A binder for this site on a DUF4251 domain-containing protein from Bacteroidota has to satisfy several kinds of chemistry at once. An exposed strand edge offers backbone hydrogen bonds, a loop rich in proline and leucine needs nonpolar cover, and charged side chains lie close by. All structures here are modelled, and every effect on binding is calculated rather than measured.

Target sequence: MKNILKYLLTGLLLLAIQVNTEAQSSKEAKKAKEVEVIQNAIDGKNYTFRAQSMVPMTGITRQLNGVYDLTISDNEITSFLPYMGRIYMPLLDPMEGPLRFTSKDFTYSASEDRKKGWTISIKPKDVRSVREFTLNVQDNGNATLQVTGNDRQPVTFYGYIETA

Starting binder, a 72-residue minibinder: MDFEELLKKLMKENGADYLQVFIEPVSKADDDDPDGVIEYNEYIVDKKGNETVVRVRYDKKTGKTEARILNQ

Modelled complex:
């Protein structure tokens, strides 16, 4: 009786070790696949940044309750984002009020960060309201977007990217 | 009131070189539509903390901009 119990307990322990090892390997494979999806989306220019909050240069974080995004594709970038900050001259062009436009002429560069992420620089050439988008993407899809304009303070958005 | 005149008035009454704003788009319009309407809300705060809320409407077909104060 005691010898049978020892073998049963040993067998249960070995089985538990095997199950834990397989779960960890599956988790690592899932993570690597998720990173590959993000890499392919960035390289292929096929993703959307979803804004959840924004921080002005001199302000308190504001939670965003609407659907605000920046969509990146090969031939165009569509921005539907609010603005918050200080203005030093009246913004008289209604196309320059919110960060709302479609750009069909822009530069795009992406580089991998050493700490498991990407930095993407996008410079629209056909809009006045934005000089540069700087997008930092983590390997879990969380992202920050800094927007630098010409005539107003920069603003930062926190959110995530979605892939097609 | 004309939108430029409203903004100039608010800056003068503020006594400062800037206004604090929050500007939100109202809807996703087709920006490629030459007959589209651009609408947004502008929340303007002076240094005393007074808030003016303005609805701006730009009709691309006519080139007219309209501004309406919402919080009087």
């Amino acid at each position: 009786m005691k010898n049978i119990l020892k073998y049963l307990l040993t067998g249960l322990l070995l089985l538990a070790i095997q199950v834990n090892t397989e779960a960890q390997s599956s988790k690592e494979a899932k993570k690597a696949k998720e990173v590959e999806v993000i890499q392919n989306a960035i390289d292929g220019k096929n993703y959307t940044f979803r804004a959840q909050s924004m921080v002005p240069m001199t302000g308190i974080t504001r939670q965003l309750n609407g659907v605000y995004d920046l969509t990146i594709s090969d031939n165009e970038i569509t921005s539907f984002l609010p603005y918050m900050g200080r203005i030093y001259m009246p913004l008289l062009d209604p196309m320059e009020g919110p960060l709302r436009f479609t750009s069909k002429d822009f530069t795009y560069s992406a580089s991998e960060d050493r700490k498991k992420g990407w930095t993407i620089s996008i410079k629209p050439k056909d809009v006045r309201s934005v000089r540069e988008f700087t997008l930092n993407v983590q390997d879990n899809g969380n992202a920050t977007l800094q927007v630098t304009g010409n005539d107003r303070q920069p603003v930062t958005f926190y959110g995530y990217i979605e892939t097609a | 009131m004309d939108f430029e005149e409203l903004l100039k008035k608010l800056m003068k009454e503020n006594g400062a070189d800037y206004l604090q704003v929050f500007i939100e788009p109202v809807s996703k319009a087709d920006d490629d539509d030459p007959d589209g309407v651009i609408e947004y809300n502008e929340y303007i705060v002076d240094k005393k903390g007074n808030e003016t809320v303005v609805r701006v409407r730009y009709d691309k077909k006519t080139g007219k901009t309209e501004a309406r104060i919402l919080n009087q």

The binder's first strand pairs with the target's backbone at Tyr83, Gly85 and Ile87, while its first helix lies against the target's Pro90 and Leu92. Each trial makes substitutions in the best binder so far, the parent sequence, and is compared with it.

The first trial, S27N/K28R, gives stronger predicted binding. Both positions lie in the loop after the binder's first strand. Ser27 only grazed the target, whereas Asn27 makes a backbone hydrogen bond to its Arg100. Arg28 keeps the lysine's salt bridge to the target's Asp69 and its packing on Phe80, and adds a hydrogen bond to the Val67 backbone, as its broad guanidinium group allows. Either substitution may be responsible, and both enter the parent sequence.

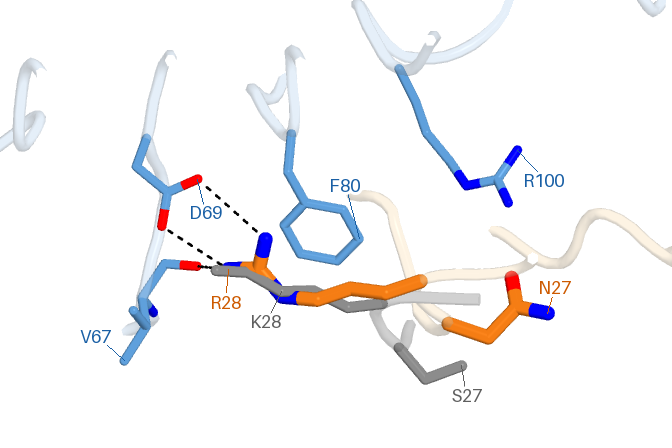
S27N/K28R beside the target's Val67, Asp69, Phe80 and Arg100, with old side chains gray, new ones orange and target residues blue. The close-ups each come from a single predicted structure, whose polar contacts are dashed; only those that persist from model to model count as bonds in the text.

With F3L/Y40S, predicted binding is stronger. On the binder's second strand, Tyr40 lay against the target's Gly97 and Pro98, while the small Ser40 hydrogen-bonds to Arg100 instead. In the helix, Leu3 brushes the target's Leu92, where phenylalanine had no steady contact. The binder's Glu4 and Leu7 now reach the target's Leu91, and its Ile23 reaches Leu92, so removing bulk may let the surfaces settle together. Both substitutions are carried forward.

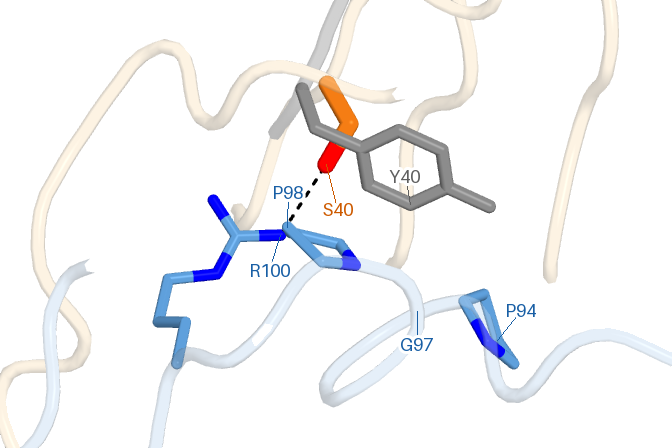
Y40S with the target's Pro94, Gly97, Pro98 and Arg100.

L7R/A29D leaves predicted binding about the same. The helix residue Leu7 covered the target's Pro90, Leu91 and Leu92, and arginine retains only Leu91. In the binder's loop, Asp29 loses the alanine's packing on the target's Arg100. New contacts, such as binder Met11 on target Met89, may compensate. The parent sequence stays.

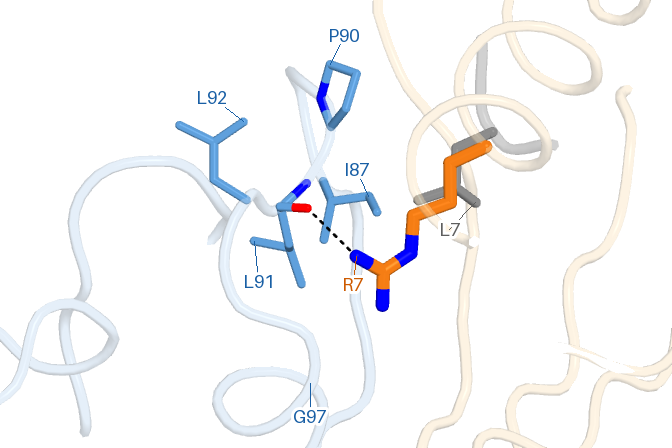
L7R with the target's Ile87, Pro90, Leu91, Leu92 and Gly97.

Predicted binding is much weaker for K8A/D17I. Lys8 laid its long side chain from the helix onto the target's Pro90, which alanine scarcely reaches. Position 17, in the loop before the first strand, has little target contact as either residue, yet neighboring Leu19 loses its packing on the target's Ile87. The binder may have shifted, and the pair is discarded.

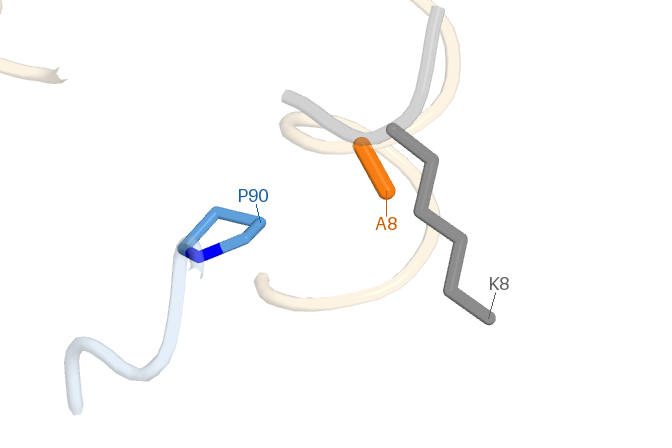
K8A near the target's Pro90, with the old binder superimposed on the new pose.

L7R/V21I makes no appreciable difference to predicted binding. On the first strand, Ile21 reproduces the valine's packing on the target's Tyr83 and Ile87 and its backbone bond to Gly85, suggesting room for another β-branched residue. Arg7 now only skims the target, so the lost helix packing costs surprisingly little in this combination. Neither substitution is adopted.

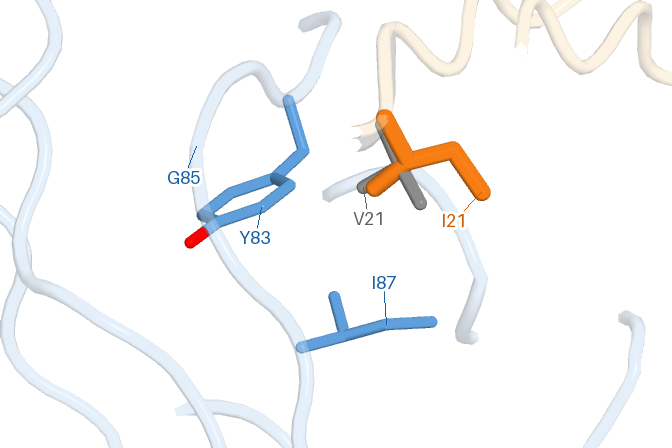
V21I with the target's Tyr83, Gly85 and Ile87.

For D17Q/E24D, predicted binding is far weaker. Gln17 remains peripheral. On the first strand, Asp24 packs against and hydrogen-bonds to the target's Tyr68, which glutamate hardly touched. However, the binder's Leu7 leaves the target's Leu91 and Leu92, and its Leu19 loses packing on Ile87. The new polar bond may come at the price of a poorer overall fit.

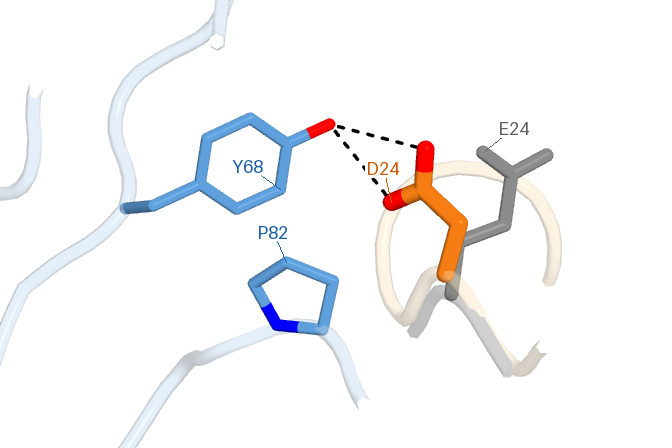
E24D with the target's Tyr68 and Pro82.

L7K/N27E weakens predicted binding. Of the leucine's partners on the target, Lys7 keeps only Pro90. Glu27 preserves the bond to the target's Arg100, which uses the binder's backbone. Reduced nonpolar cover is a possible cause, but arginine at position 7 also lost packing and was tolerated, so the contacts do not settle the matter.

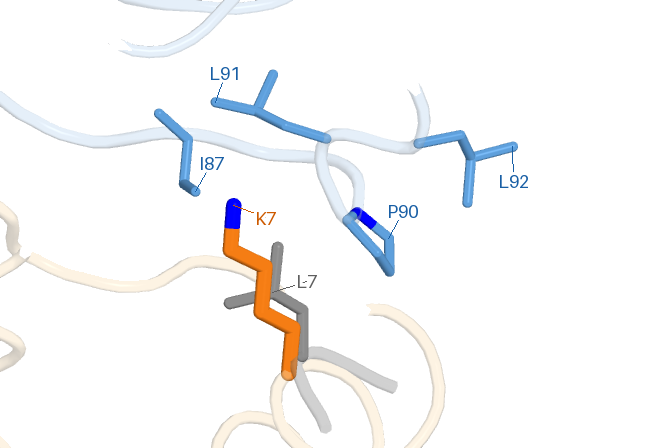
L7K with the target's Ile87, Pro90, Leu91 and Leu92.

The trial L3A/I23K yields weaker predicted binding. Ala3 gives up a marginal helix contact. On the first strand, Lys23 retains the backbone bond to the target's Tyr83, but loses the isoleucine's contact with Leu92 and brings a positive charge near Arg152. Poorer packing and repulsion probably both contribute.

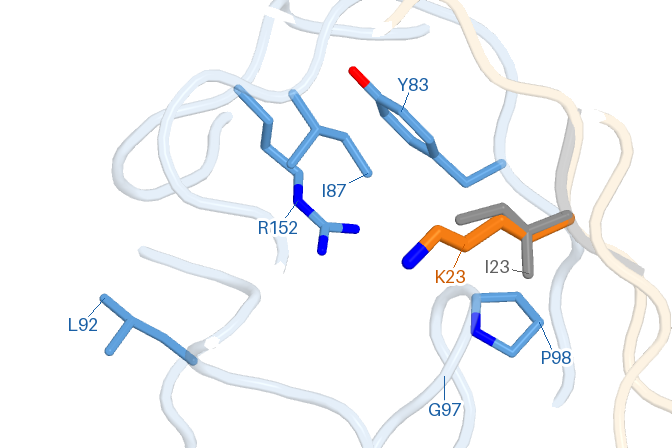
I23K with the target's Tyr83, Ile87, Leu92, Gly97, Pro98 and Arg152.

Predicted binding also weakens with L7I/L19Y. At the start of the first strand, Tyr19 keeps both the backbone bond and the packing with the target's Ile87. Ile7, though as hydrophobic as leucine, makes no steady target contact. Its branch lies nearer the backbone, which may suit both the helix and the reach to the target's loop less well.

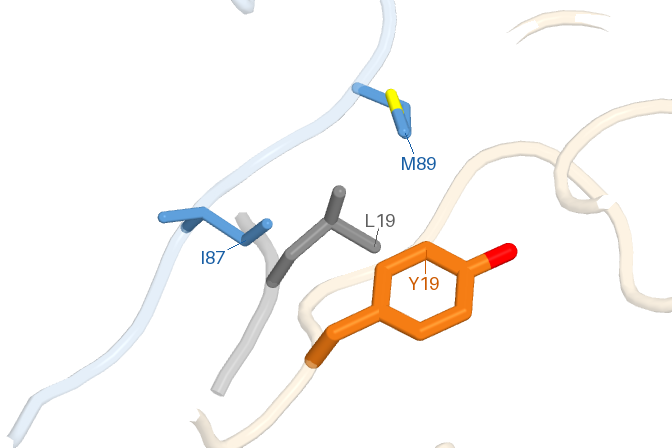
L19Y with the target's Ile87 and Met89.

L7E/R28Q makes predicted binding weaker. Glu7 contacts the target's Pro90 and hydrogen-bonds to the Leu91 backbone, but no longer packs against Leu91 or Leu92. Gln28 still rests on the target's Phe80, yet being neutral it cannot form the salt bridge to Asp69. That missing charge pair is a plausible part of the cost.

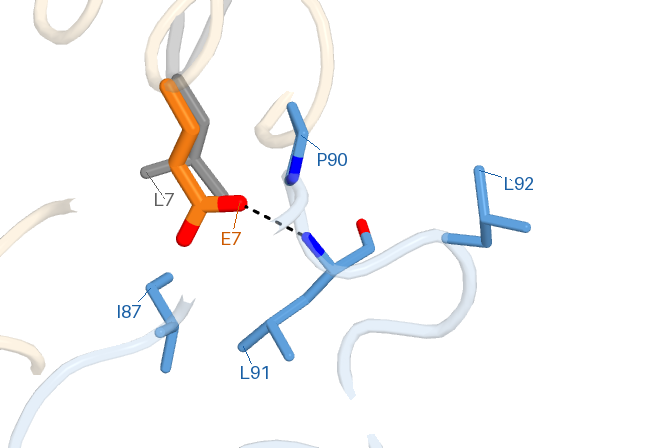
L7E with the target's Ile87, Pro90, Leu91 and Leu92.

With E4L/S40L, predicted binding is weaker. In the helix, position 4 moves from the target's Leu91 to Pro90, while Leu40 trades the serine's hydrogen bond to Arg100 for packing on Pro98. The binder's Leu7 and Ile23 both lose the target's Leu92. As with the original tyrosine, bulk at position 40 may hinder close approach.

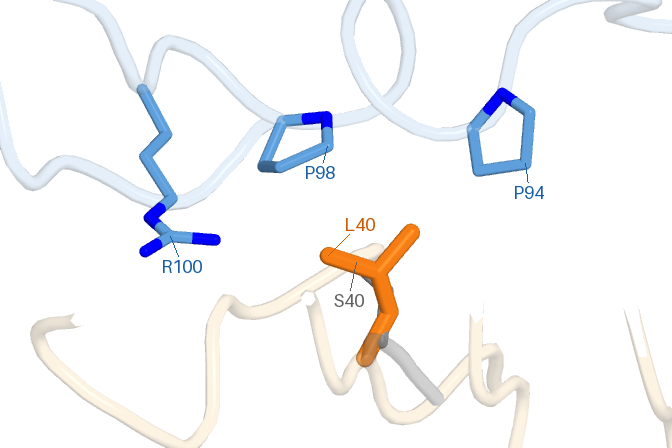
S40L with the target's Pro94, Pro98 and Arg100.

I23L/E24R weakens predicted binding sharply. Leu23 keeps its strand pairing but, like lysine, misses the target's Leu92. Arg24 makes only glancing contacts, and the binder's Phe22 comes away from the target's Pro82. Isoleucine's shape and preference for strands may matter, although the charge reversal next door could be equally responsible.

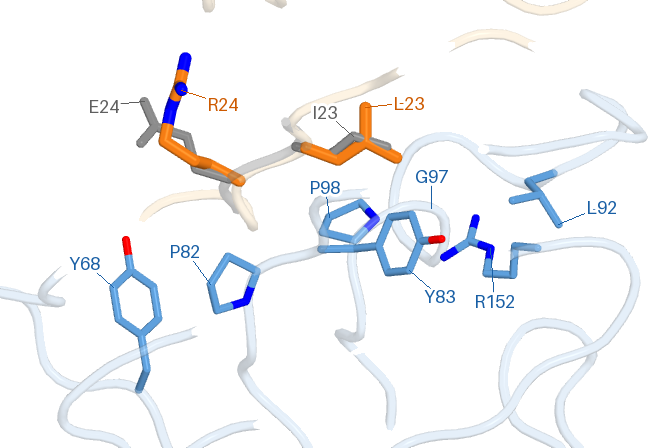
I23L/E24R with the target's Tyr68, Pro82, Tyr83, Leu92, Gly97, Pro98 and Arg152.

Q20I/E24D gives much weaker predicted binding. On the first strand, Gln20 donated a hydrogen bond to the backbone of the target's Gly85, which an isoleucine side chain cannot do. Asp24 again bonds to the target's Tyr68, and the binder's Leu7 and Leu19 lose the same packing as with D17Q/E24D. This recurrence casts suspicion on the shared aspartate, though it is never tested alone.

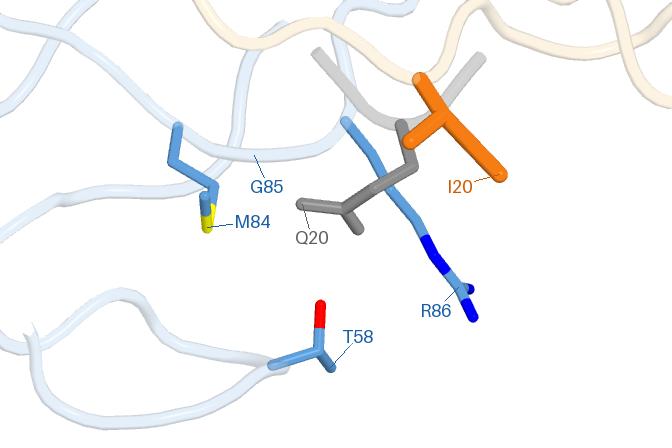
Q20I with the target's Thr58, Met84, Gly85 and Arg86.

Predicted binding is weaker with F22D/E42I. The ring of Phe22 spanned the target's Met54, Arg62, Pro82 and Met84. Asp22 forms a salt bridge with Arg62 but keeps only Met84 of the others, and an exposed ion pair probably cannot replace that broad packing. Position 42, on the second strand, just brushes the target's Leu92 in either form.

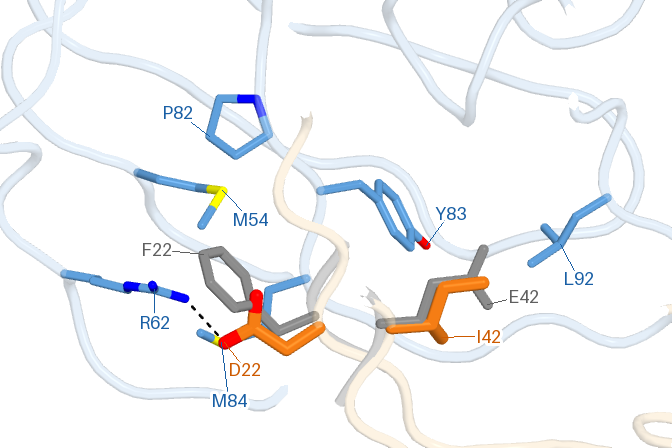
F22D/E42I with the target's Met54, Arg62, Pro82, Tyr83, Met84 and Leu92.

P25E/A29L makes predicted binding far weaker. At the end of the first strand, Pro25 nestled among the target's Tyr68, Phe80, Leu81, Pro82, Pro98 and Arg100. Glutamate only grazes Tyr68, and Leu29 loses the alanine's contact with Arg100. A flexible, charged side chain appears ill suited to a largely nonpolar hollow that held a compact ring.

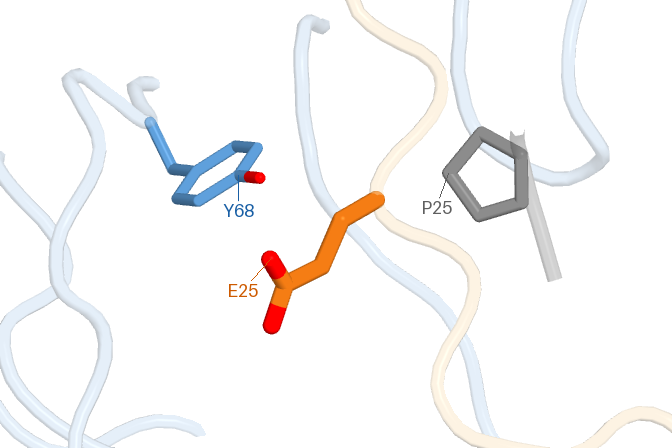
P25E near the target's Tyr68, with the old binder superimposed on the new pose.

For D17W/L19Y, predicted binding is weaker. Despite its size, Trp17 only skims the target's Ile87, Tyr88 and Met89. Tyr19 keeps its backbone bond but packs on the target's Pro90 instead of Ile87, while the binder's Lys8 loses Pro90 and its Glu4 and Leu7 lose Leu91. The larger rings may crowd the helix aside.

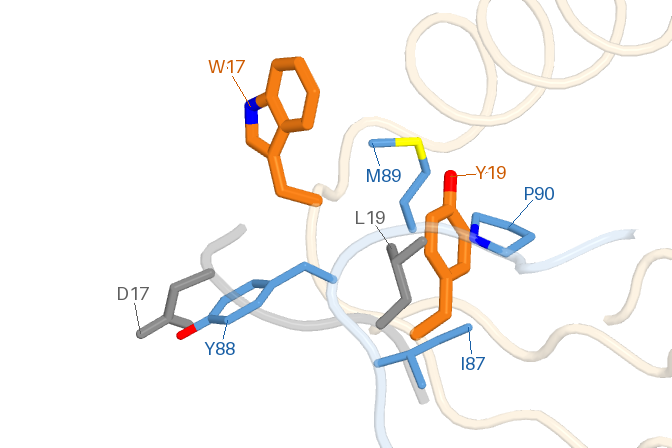
D17W/L19Y with the target's Ile87, Tyr88, Met89 and Pro90.

The best design overall is the parent sequence carrying F3L/S27N/K28R/Y40S. Its interface is modelled with confidence, and its predicted binding is far stronger than that of the starting binder.

Final sequence: MDLEELLKKLMKENGADYLQVFIEPVNRADDDDPDGVIESNEYIVDKKGNETVVRVRYDKKTGKTEARILNQ

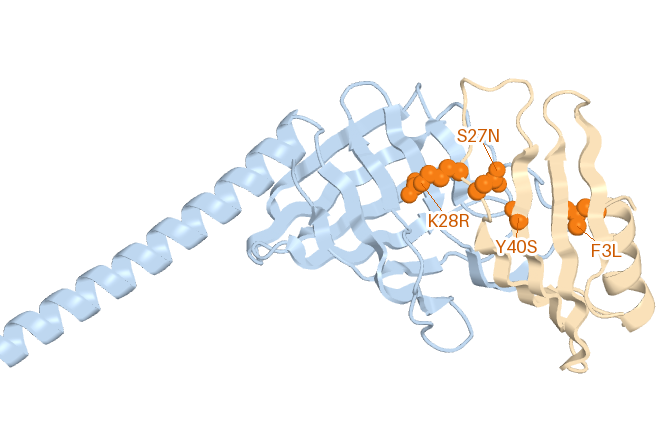
The final complex, with the target pale blue, the binder pale orange and side chains that differ from the start as orange spheres.

The predictions favor a binder whose residues 19, 21 and 23 pair with the target's strand edge. Along that binder strand they favor leucine at 19, a hydrogen-bonding glutamine at 20, valine or isoleucine at 21, a broad aromatic ring at 22, isoleucine at 23 and proline at 25. Beyond it, they favor arginine at 28 opposite the target's Asp69 and a small polar residue at 40 near Arg100. In the helix, Leu7 gives the fullest cover of the target's Pro90 to Leu92, although arginine is tolerated, and long side chains at 8 and 11 reach Pro90.

The predictions argue against charge at binder positions 22, 23 and 25, and against bulk at 19 and 40. They also favor leaving the binder's Asp17 and Glu24 alone, since every variant there has weaker predicted binding for reasons their slight direct contacts do not explain. Because substitutions were always made in pairs, each of these preferences remains an inference.